Side-chain changes in a minibinder against a Phycisphaerae protein

Target, dATP/dGTP diphosphohydrolase N-terminal domain-containing protein from Phycisphaerae bacterium (possibly a single domain of it): MRQIMYATKFPELKKEAEDFCRGYFNQFEENIKTWPNEDGYHHRIAAALNACSFLREIAKRSGNTSLEQEYARKMTLYQNRRHLLLKRKRW

Starting minibinder, 93 residues: MIELLKILVRQVIKAIKDSDMPFPIKQRLIKKFLAILDEDEEEEEEEEEDVEEKMDKLIEEVKKAADDGDPSVKLIVKLLKIIKKMIKKIRSQ

A model of the two together, with the target as the first chain:
Amino acid sequence: MRQIMYATKFPELKKEAEDFCRGYFNQFEENIKTWPNEDGYHHRIAAALNACSFLREIAKRSGNTSLEQEYARKMTLYQNRRHLLLKRKRW
Amino acid sequence: MIELLKILVRQVIKAIKDSDMPFPIKQRLIKKFLAILDEDEEEEEEEEEDVEEKMDKLIEEVKKAADDGDPSVKLIVKLLKIIKKMIKKIRSQ
Repeated sequence: MRQIMYATKFPELKKEAEDFCRGYFNQFEENIKTWPNEDGYHHRIAAALNACSFLREIAKRSGNTSLEQEYARKMTLYQNRRHLLLKRKRW
Repeated sequence: MIELLKILVRQVIKAIKDSDMPFPIKQRLIKKFLAILDEDEEEEEEEEEDVEEKMDKLIEEVKKAADDGDPSVKLIVKLLKIIKKMIKKIRSQ
């Protein structure tokens, strides 16, 4: 397995992934202000959590503890919301 | 630290699991991506004749498996395109 794919090797692709995920998550946060609480929204929250999880991982590996903790807090917030939607759907 | 490619592939797997795709399709796609992770860790790729074409087929499969408006599809497709670009750059070294 090669280590040449690490962030320093492909900084432009790392940036492209970060920029996309950041924009995706920011759009979700704006949209959720107006979304009704419908069963289908757990998939939208799950997608946003996936974008946020990527950003958290990159912040962690970059040593940016403040940013990593900010994403961790946001993930907990929306994970709790998603869990409530899924719990209702299962029963 | 684990290579960026592994991070992206793992993120794609998570996104597929959480998507609205039919379970048999999720299962098939996840198996393919898990195999990519295992190959990177355990053995060299002796011959990768058409990795770009394989990635294009996977992207199309994801698009077909999910209708328009599936929020996971846009994320999965974008991440797969970045994975494709990364693989292309690795092979050009």

The site combined the target's hydrophobic F10, L13, F20 and F54 with the polar N50 and the charged E16, E57 and R61. Binder helix 1 laid L4, I7 and L8 against target F54, while its Q11 and D18 hydrogen-bonded to target N50. Binder helix 4 ran across target F20, L13 and F10, with the preceding loop meeting target Y24 at binder P71.

All structures and affinities described here were predicted, and none rested on an experimental measurement. Each candidate was made from the template, the best design up to that point, and every change was in the binder.

The first candidate, K14F+I90V, had lower predicted affinity than the starting design. Binder I90 had touched target M5 and F10, whereas the shorter valine reached only F10. Binder F14 merely grazed target N50, so its ring found little surface to cover. Either change could have been responsible, and neither was kept.

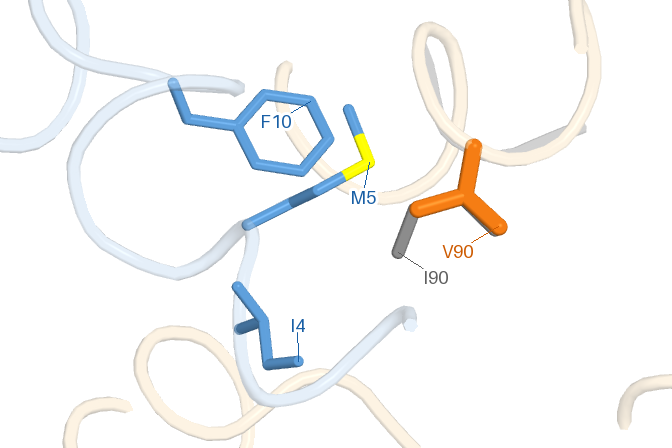
I90V near target I4, M5 and F10, with the old side chain gray, the new one orange and target residues blue. Dashes in these pictures mark polar contacts in a single prediction; only those that persist from model to model count as bonds in the text.

With D18N+L75F+K78Q, predicted affinity fell sharply. Binder F75 added contacts with target C21, Y24 and A51, but positions 11 and 18 lost their hydrogen bonds to target N50, and neutral Q78 gave up the salt bridge to target E16. The larger ring may have crowded the polar contacts nearby, though its effect was not isolated.

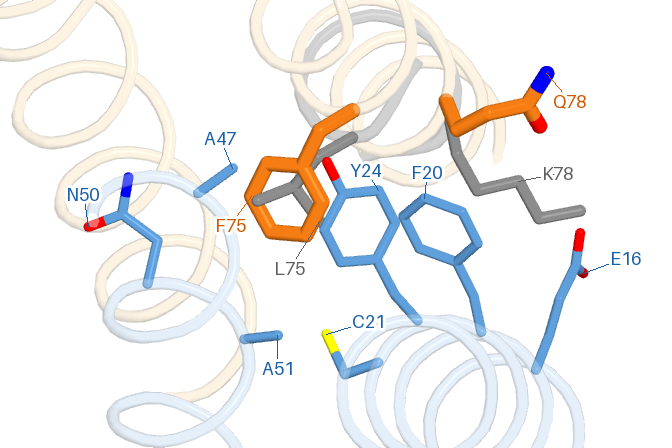
L75F and K78Q among target E16, F20, C21, Y24 and N50.

A15D+P71D+I82A gave far lower predicted affinity. In the template, A15 had rested against target N50, P71 against target R44, and I82 against target E16 and A17. The candidate could not be placed reliably on the target, leaving no new contacts to interpret. Putting carboxylates into close-fitting positions while trimming a hydrophobic side chain was a plausible cause.

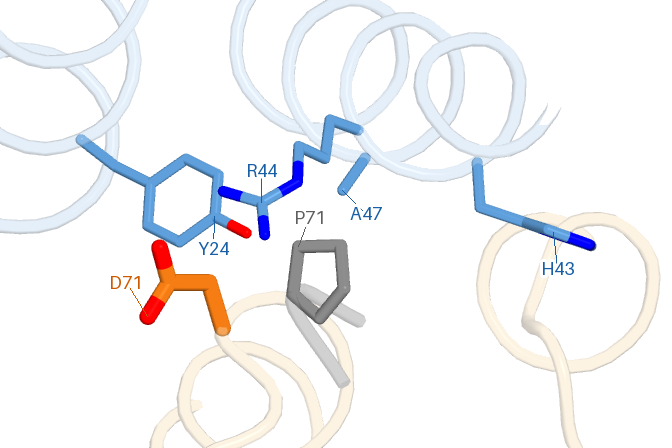
P71D laid onto the template's pose, with target Y24, H43, R44 and A47.

I2D raised predicted affinity and was carried into the template. The isoleucine, in the binder's N-terminal loop, had only brushed target Y6. Aspartate hydrogen-bonded to target T8 and lay against target F10, and binder L4 also gained contact with T8. A short hydrogen-bond acceptor seemed to suit this target loop better than a hydrophobic group.

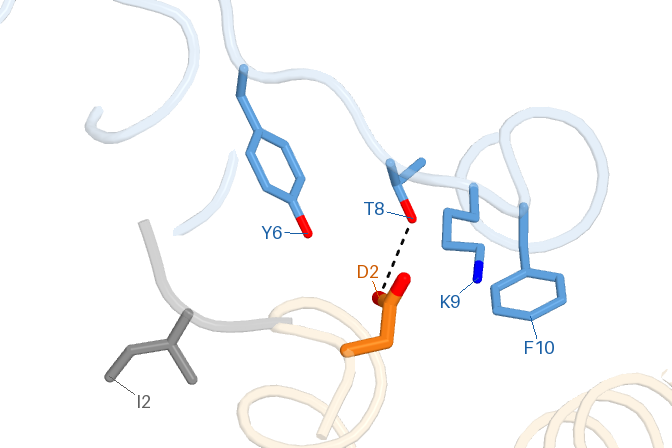
I2D with target Y6, T8, K9 and F10, the old binder laid onto the new pose.

Predicted affinity dropped with I7N. Binder I7 had spanned target F54, E57 and R61; asparagine kept only F54 among these and formed a hydrogen bond to target Y6. Binder Q11, a helical turn away, also lost its hold on target N50. The new bond apparently could not repay the lost packing and the disturbance next door.

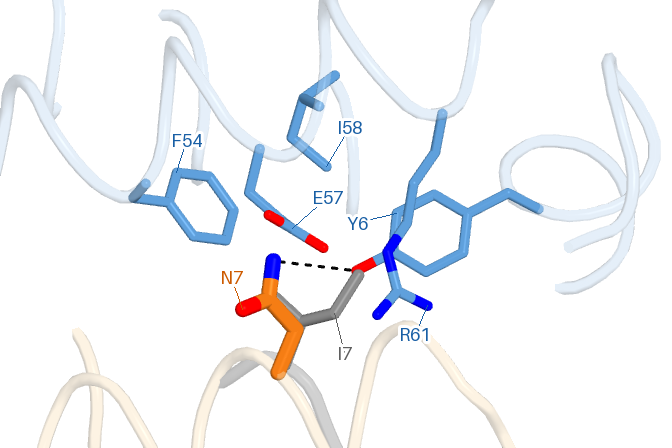
I7N beside target Y6, F54, E57 and R61.

Q11R+M86A+I90M left predicted affinity about the same, so the template stood. Binder R11 still hydrogen-bonded to target N50 and added S53, perhaps offsetting the loss of glutamine's bonds to the target backbone. In helix 4, A86 no longer reached target L13, but both it and M90 stayed against target F10.

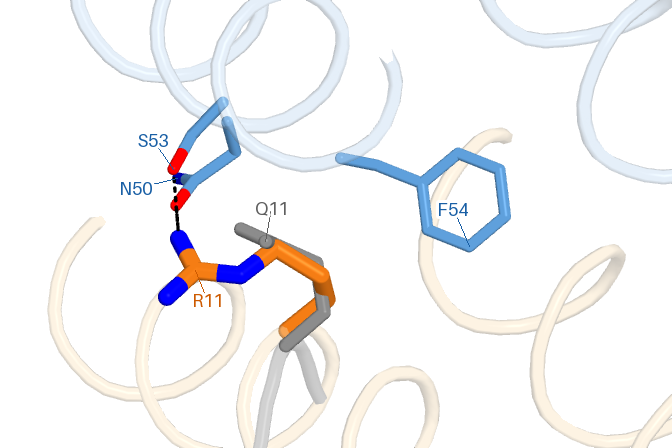
Q11R with target N50, S53 and F54.

For K78R+K85A, predicted affinity was essentially unchanged, and the pair was set aside. Both helix 4 salt bridges to target E16 disappeared, while R78 still met target F20 and A85 met target L13. This suggested that the charge pairs added little, as often happens where water competes for them.

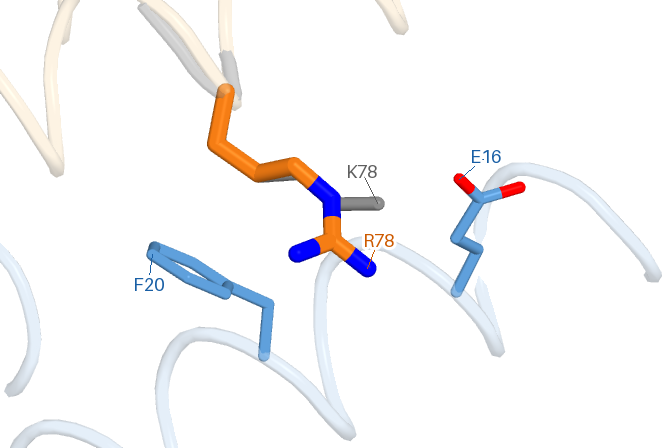
K78R next to target E16 and F20.

I7A+I82T came out lower in predicted affinity. Alanine in helix 1 barely reached target F54, and threonine in helix 4 only skimmed target L13, E16 and A17. Binder L4 also parted from target F54, and binder L75 from target Y24. Shrinking both isoleucines probably loosened the fit, in shares that could not be separated.

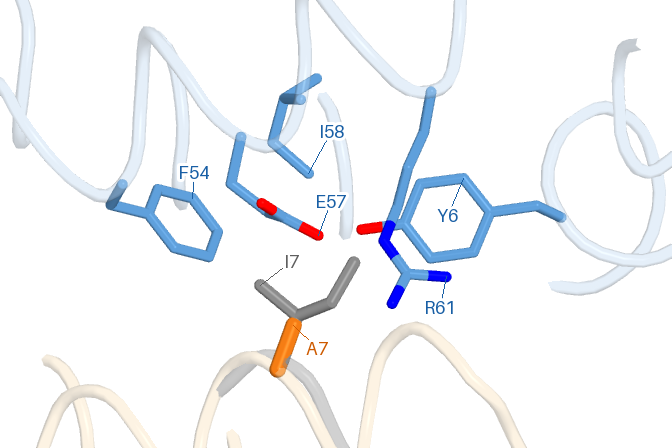
I7A with target Y6, F54, E57 and R61.

A large fall in predicted affinity followed I7Y+K14R+P71L. Binder Y7 hydrogen-bonded to target S53 but left R61, and binder R14 remained peripheral. Binder L71 preserved the backbone hydrogen bond to target Y24 while losing proline's contacts with target H43, R44 and A47. The compact proline may have fitted that surface better, although the bulky tyrosine could also have been costly.

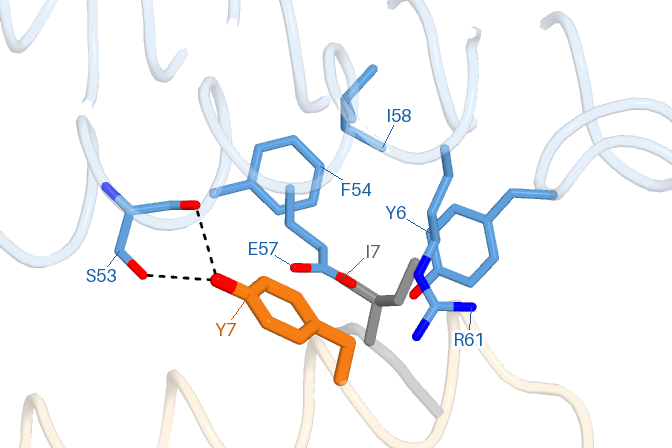
I7Y among target S53, F54, E57 and R61.

L4E on its own made predicted affinity much lower. Binder L4 had nestled among target T8, K14 and F54, its backbone hydrogen-bonded to target Y6. Glutamate made only glancing contacts and formed no salt bridge with target K14, and the bond from binder D2 to target T8 went too. The likely problem was the cost of stripping water from a charge in a space suited to leucine.

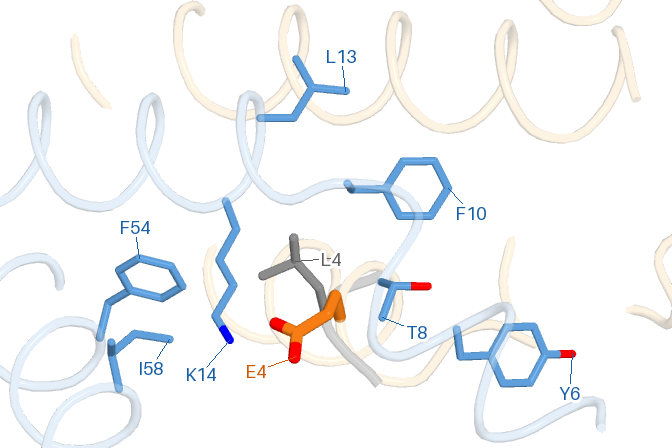
L4E surrounded by target Y6, T8, K14 and F54.

With D2W, predicted affinity was lower. Tryptophan spread over target M5, K9 and F10, but the hydrogen bond to target T8 was gone, and binder L4 lost touch with target T8 and F54. Like the original isoleucine, it did less well than aspartate, suggesting that a small polar group mattered more here than hydrophobic coverage.

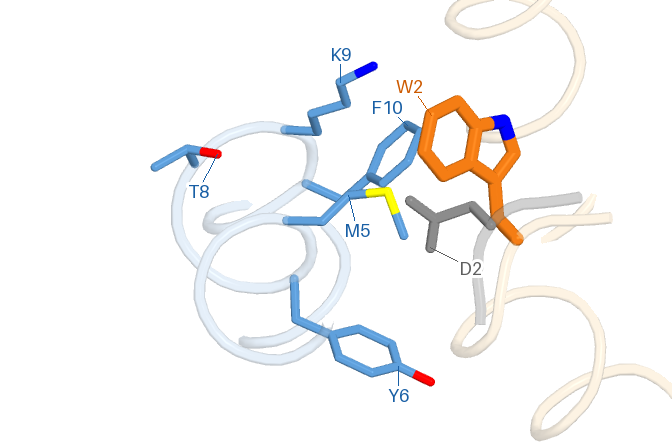
D2W beside target M5, T8, K9 and F10.

E3K made no appreciable difference to predicted affinity and was not adopted. Reversing the charge at the start of helix 1 removed a salt bridge to target R61 while preserving contact with target Y6. That bridge, too, appeared dispensable.

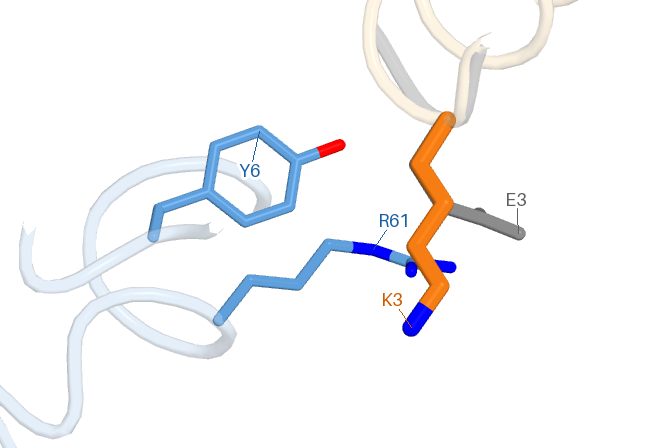
E3K with target Y6 and R61.

Predicted affinity was far lower for L4Q+K85H. No dependable binding arrangement emerged to compare with the template, where L4 touched target T8, K14 and F54, and K85 paired with target E16. Since position 85 had tolerated alanine in an earlier pair and L4E alone had been so damaging, the polar residue at position 4 was the likelier cause.

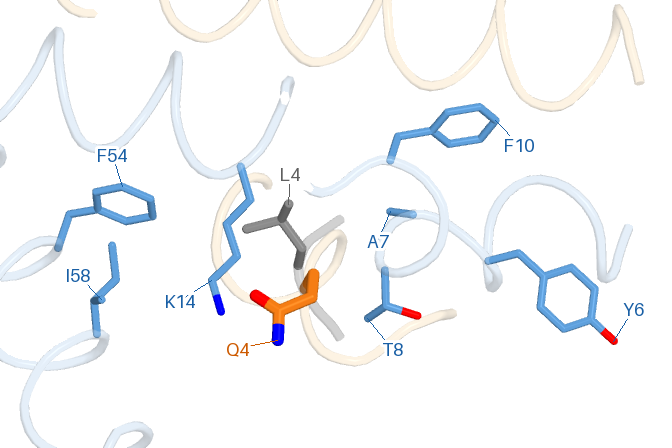
L4Q near target Y6, T8, K14 and F54.

I7L+D20M gave higher predicted affinity and became the template. Binder L7 stayed on target F54 and E57 and reached I58 in place of R61. In the loop after helix 1, M20 lay against target H43, as aspartate had. Leucine's different branching or methionine's nonpolar surface might have helped, but neither was tested alone. The gain came even though binder L4 lost contact with target F54, and binder Q11 and A15 sat less snugly on target N50.

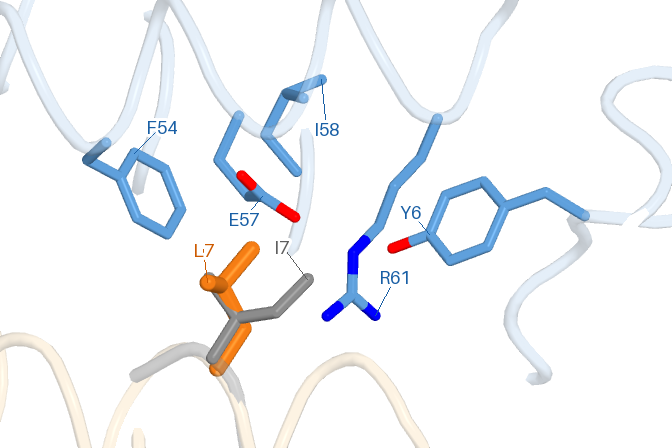
I7L among target F54, E57, I58 and R61.

Predicted affinity held level with M86F+I90W, which was not retained. Binder F86 covered target F10 and L13, and W90 met target F10, the same partners as before. Contacts shifted around binder D2 and L4 as well. The end of helix 4 evidently had room for aromatic rings without drawing a net benefit from them.

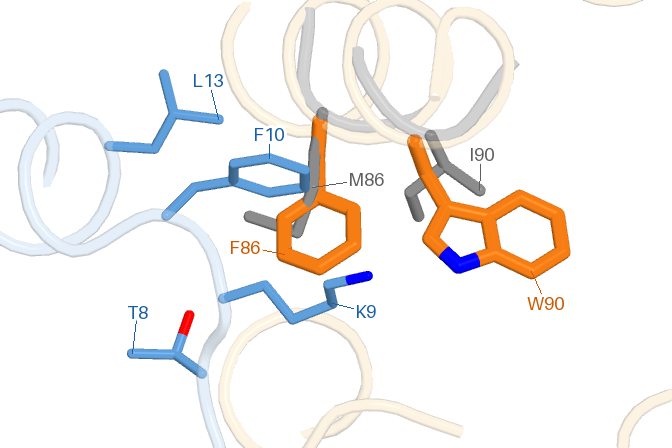
M86F and I90W with target T8, K9, F10 and L13.

E47S was neutral for predicted affinity, and the template kept its glutamate. Neither side chain at this binder loop position made lasting contact with the target, consistent with a place outside the interface.

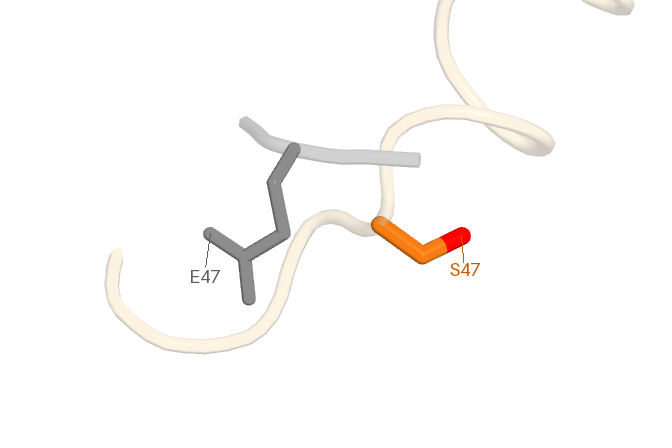
E47S, with no target residue close enough to draw.

For E3P+K14Q+A65S, predicted affinity rose, and all three changes entered the template. Binder P3 exchanged the salt bridge to target R61 for a backbone hydrogen bond. Binder Q14 only grazed target N50, and S65 in helix 3 had no stable target partner. Binder L4 regained target F54 and Q11 added a backbone bond to target N50, while binder D18 lost its bond to N50, P71 its contact with target A47, and K89 its bridge to target E12. Proline often suits a helix's first turn and may have steadied it, but the contacts singled out no cause.

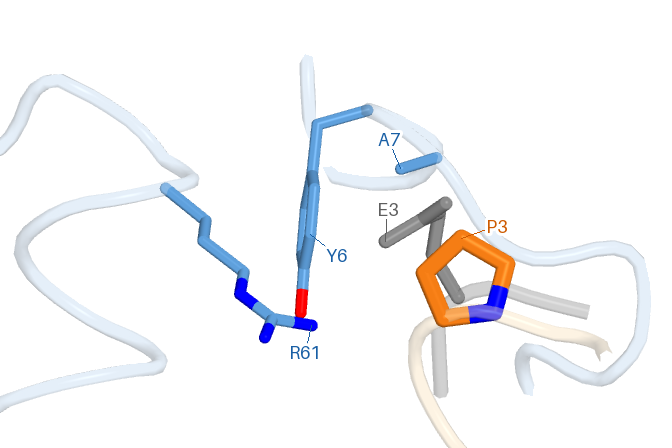
E3P near target Y6, A7 and R61.

P3E+R10Y produced about the same predicted affinity and was not taken forward. The restored glutamate retained the backbone bond to target R61, which therefore did not require proline. Binder Y10 removed a positive charge near target R61 but found no steady partner, and binder D18 recovered its bond to target N50. The changes may have offset each other, or both may have mattered little.

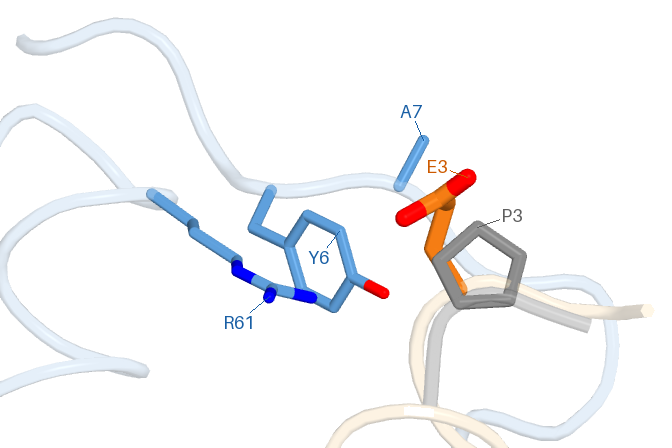
P3E near target Y6, A7 and R61.

M86P sent predicted affinity far below the template's. Proline still touched target F10 and L13, but binder I90 lost target F10, and binder P3 and L7 lost target R61, although D2 gained bonds to the target loop. Alanine and phenylalanine had been tolerated here in combinations, pointing to a backbone effect: proline lacks the amide hydrogen needed within a helix and probably distorted helix 4.

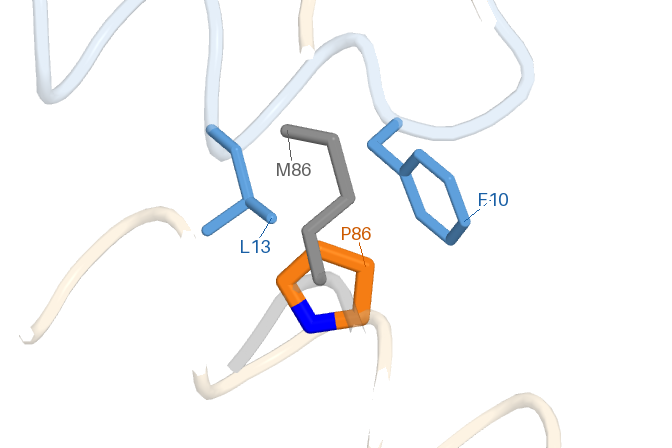
M86P beside target F10 and L13.

The best design overall was the template formed by E3P+K14Q+A65S. It differed from the start by I2D+E3P+I7L+K14Q+D20M+A65S and had a confidently modelled interface, with far higher predicted affinity.

Final sequence: MDPLLKLLVRQVIQAIKDSMMPFPIKQRLIKKFLAILDEDEEEEEEEEEDVEEKMDKLIEEVKKSADDGDPSVKLIVKLLKIIKKMIKKIRSQ

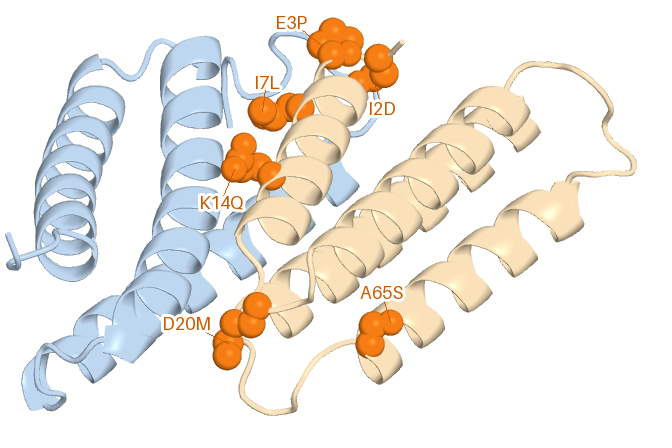
The final complex, with the target pale blue, the binder pale orange and side chains differing from the start as orange spheres.

The predictions favored an aliphatic face on binder helix 1 around target F54, made of L4, L7 and the unvaried L8. Position 4 did best as leucine, and position 7 as leucine or isoleucine. Beside them, the better designs kept a hydrogen-bonding side chain at position 11 for target N50. Aspartate was preferred at position 2, although its bond to target T8 did not persist in the final model. Binder P71, L75 and I82 carried the other side of the interface, from target R44 across F20 to L13; candidates replacing them all had lower predicted affinity, though always with other changes present. Binder positions 86 and 90 accepted nonpolar side chains of several sizes against target F10.

The predictions argued against charged or polar residues at binder position 4, hydrophobic bulk at 2, asparagine at 7 and proline at 86, and less directly against alanine or tyrosine at 7. Salt bridges to target E16 and R61 appeared to count for little next to well-fitted aliphatic side chains on intact helices.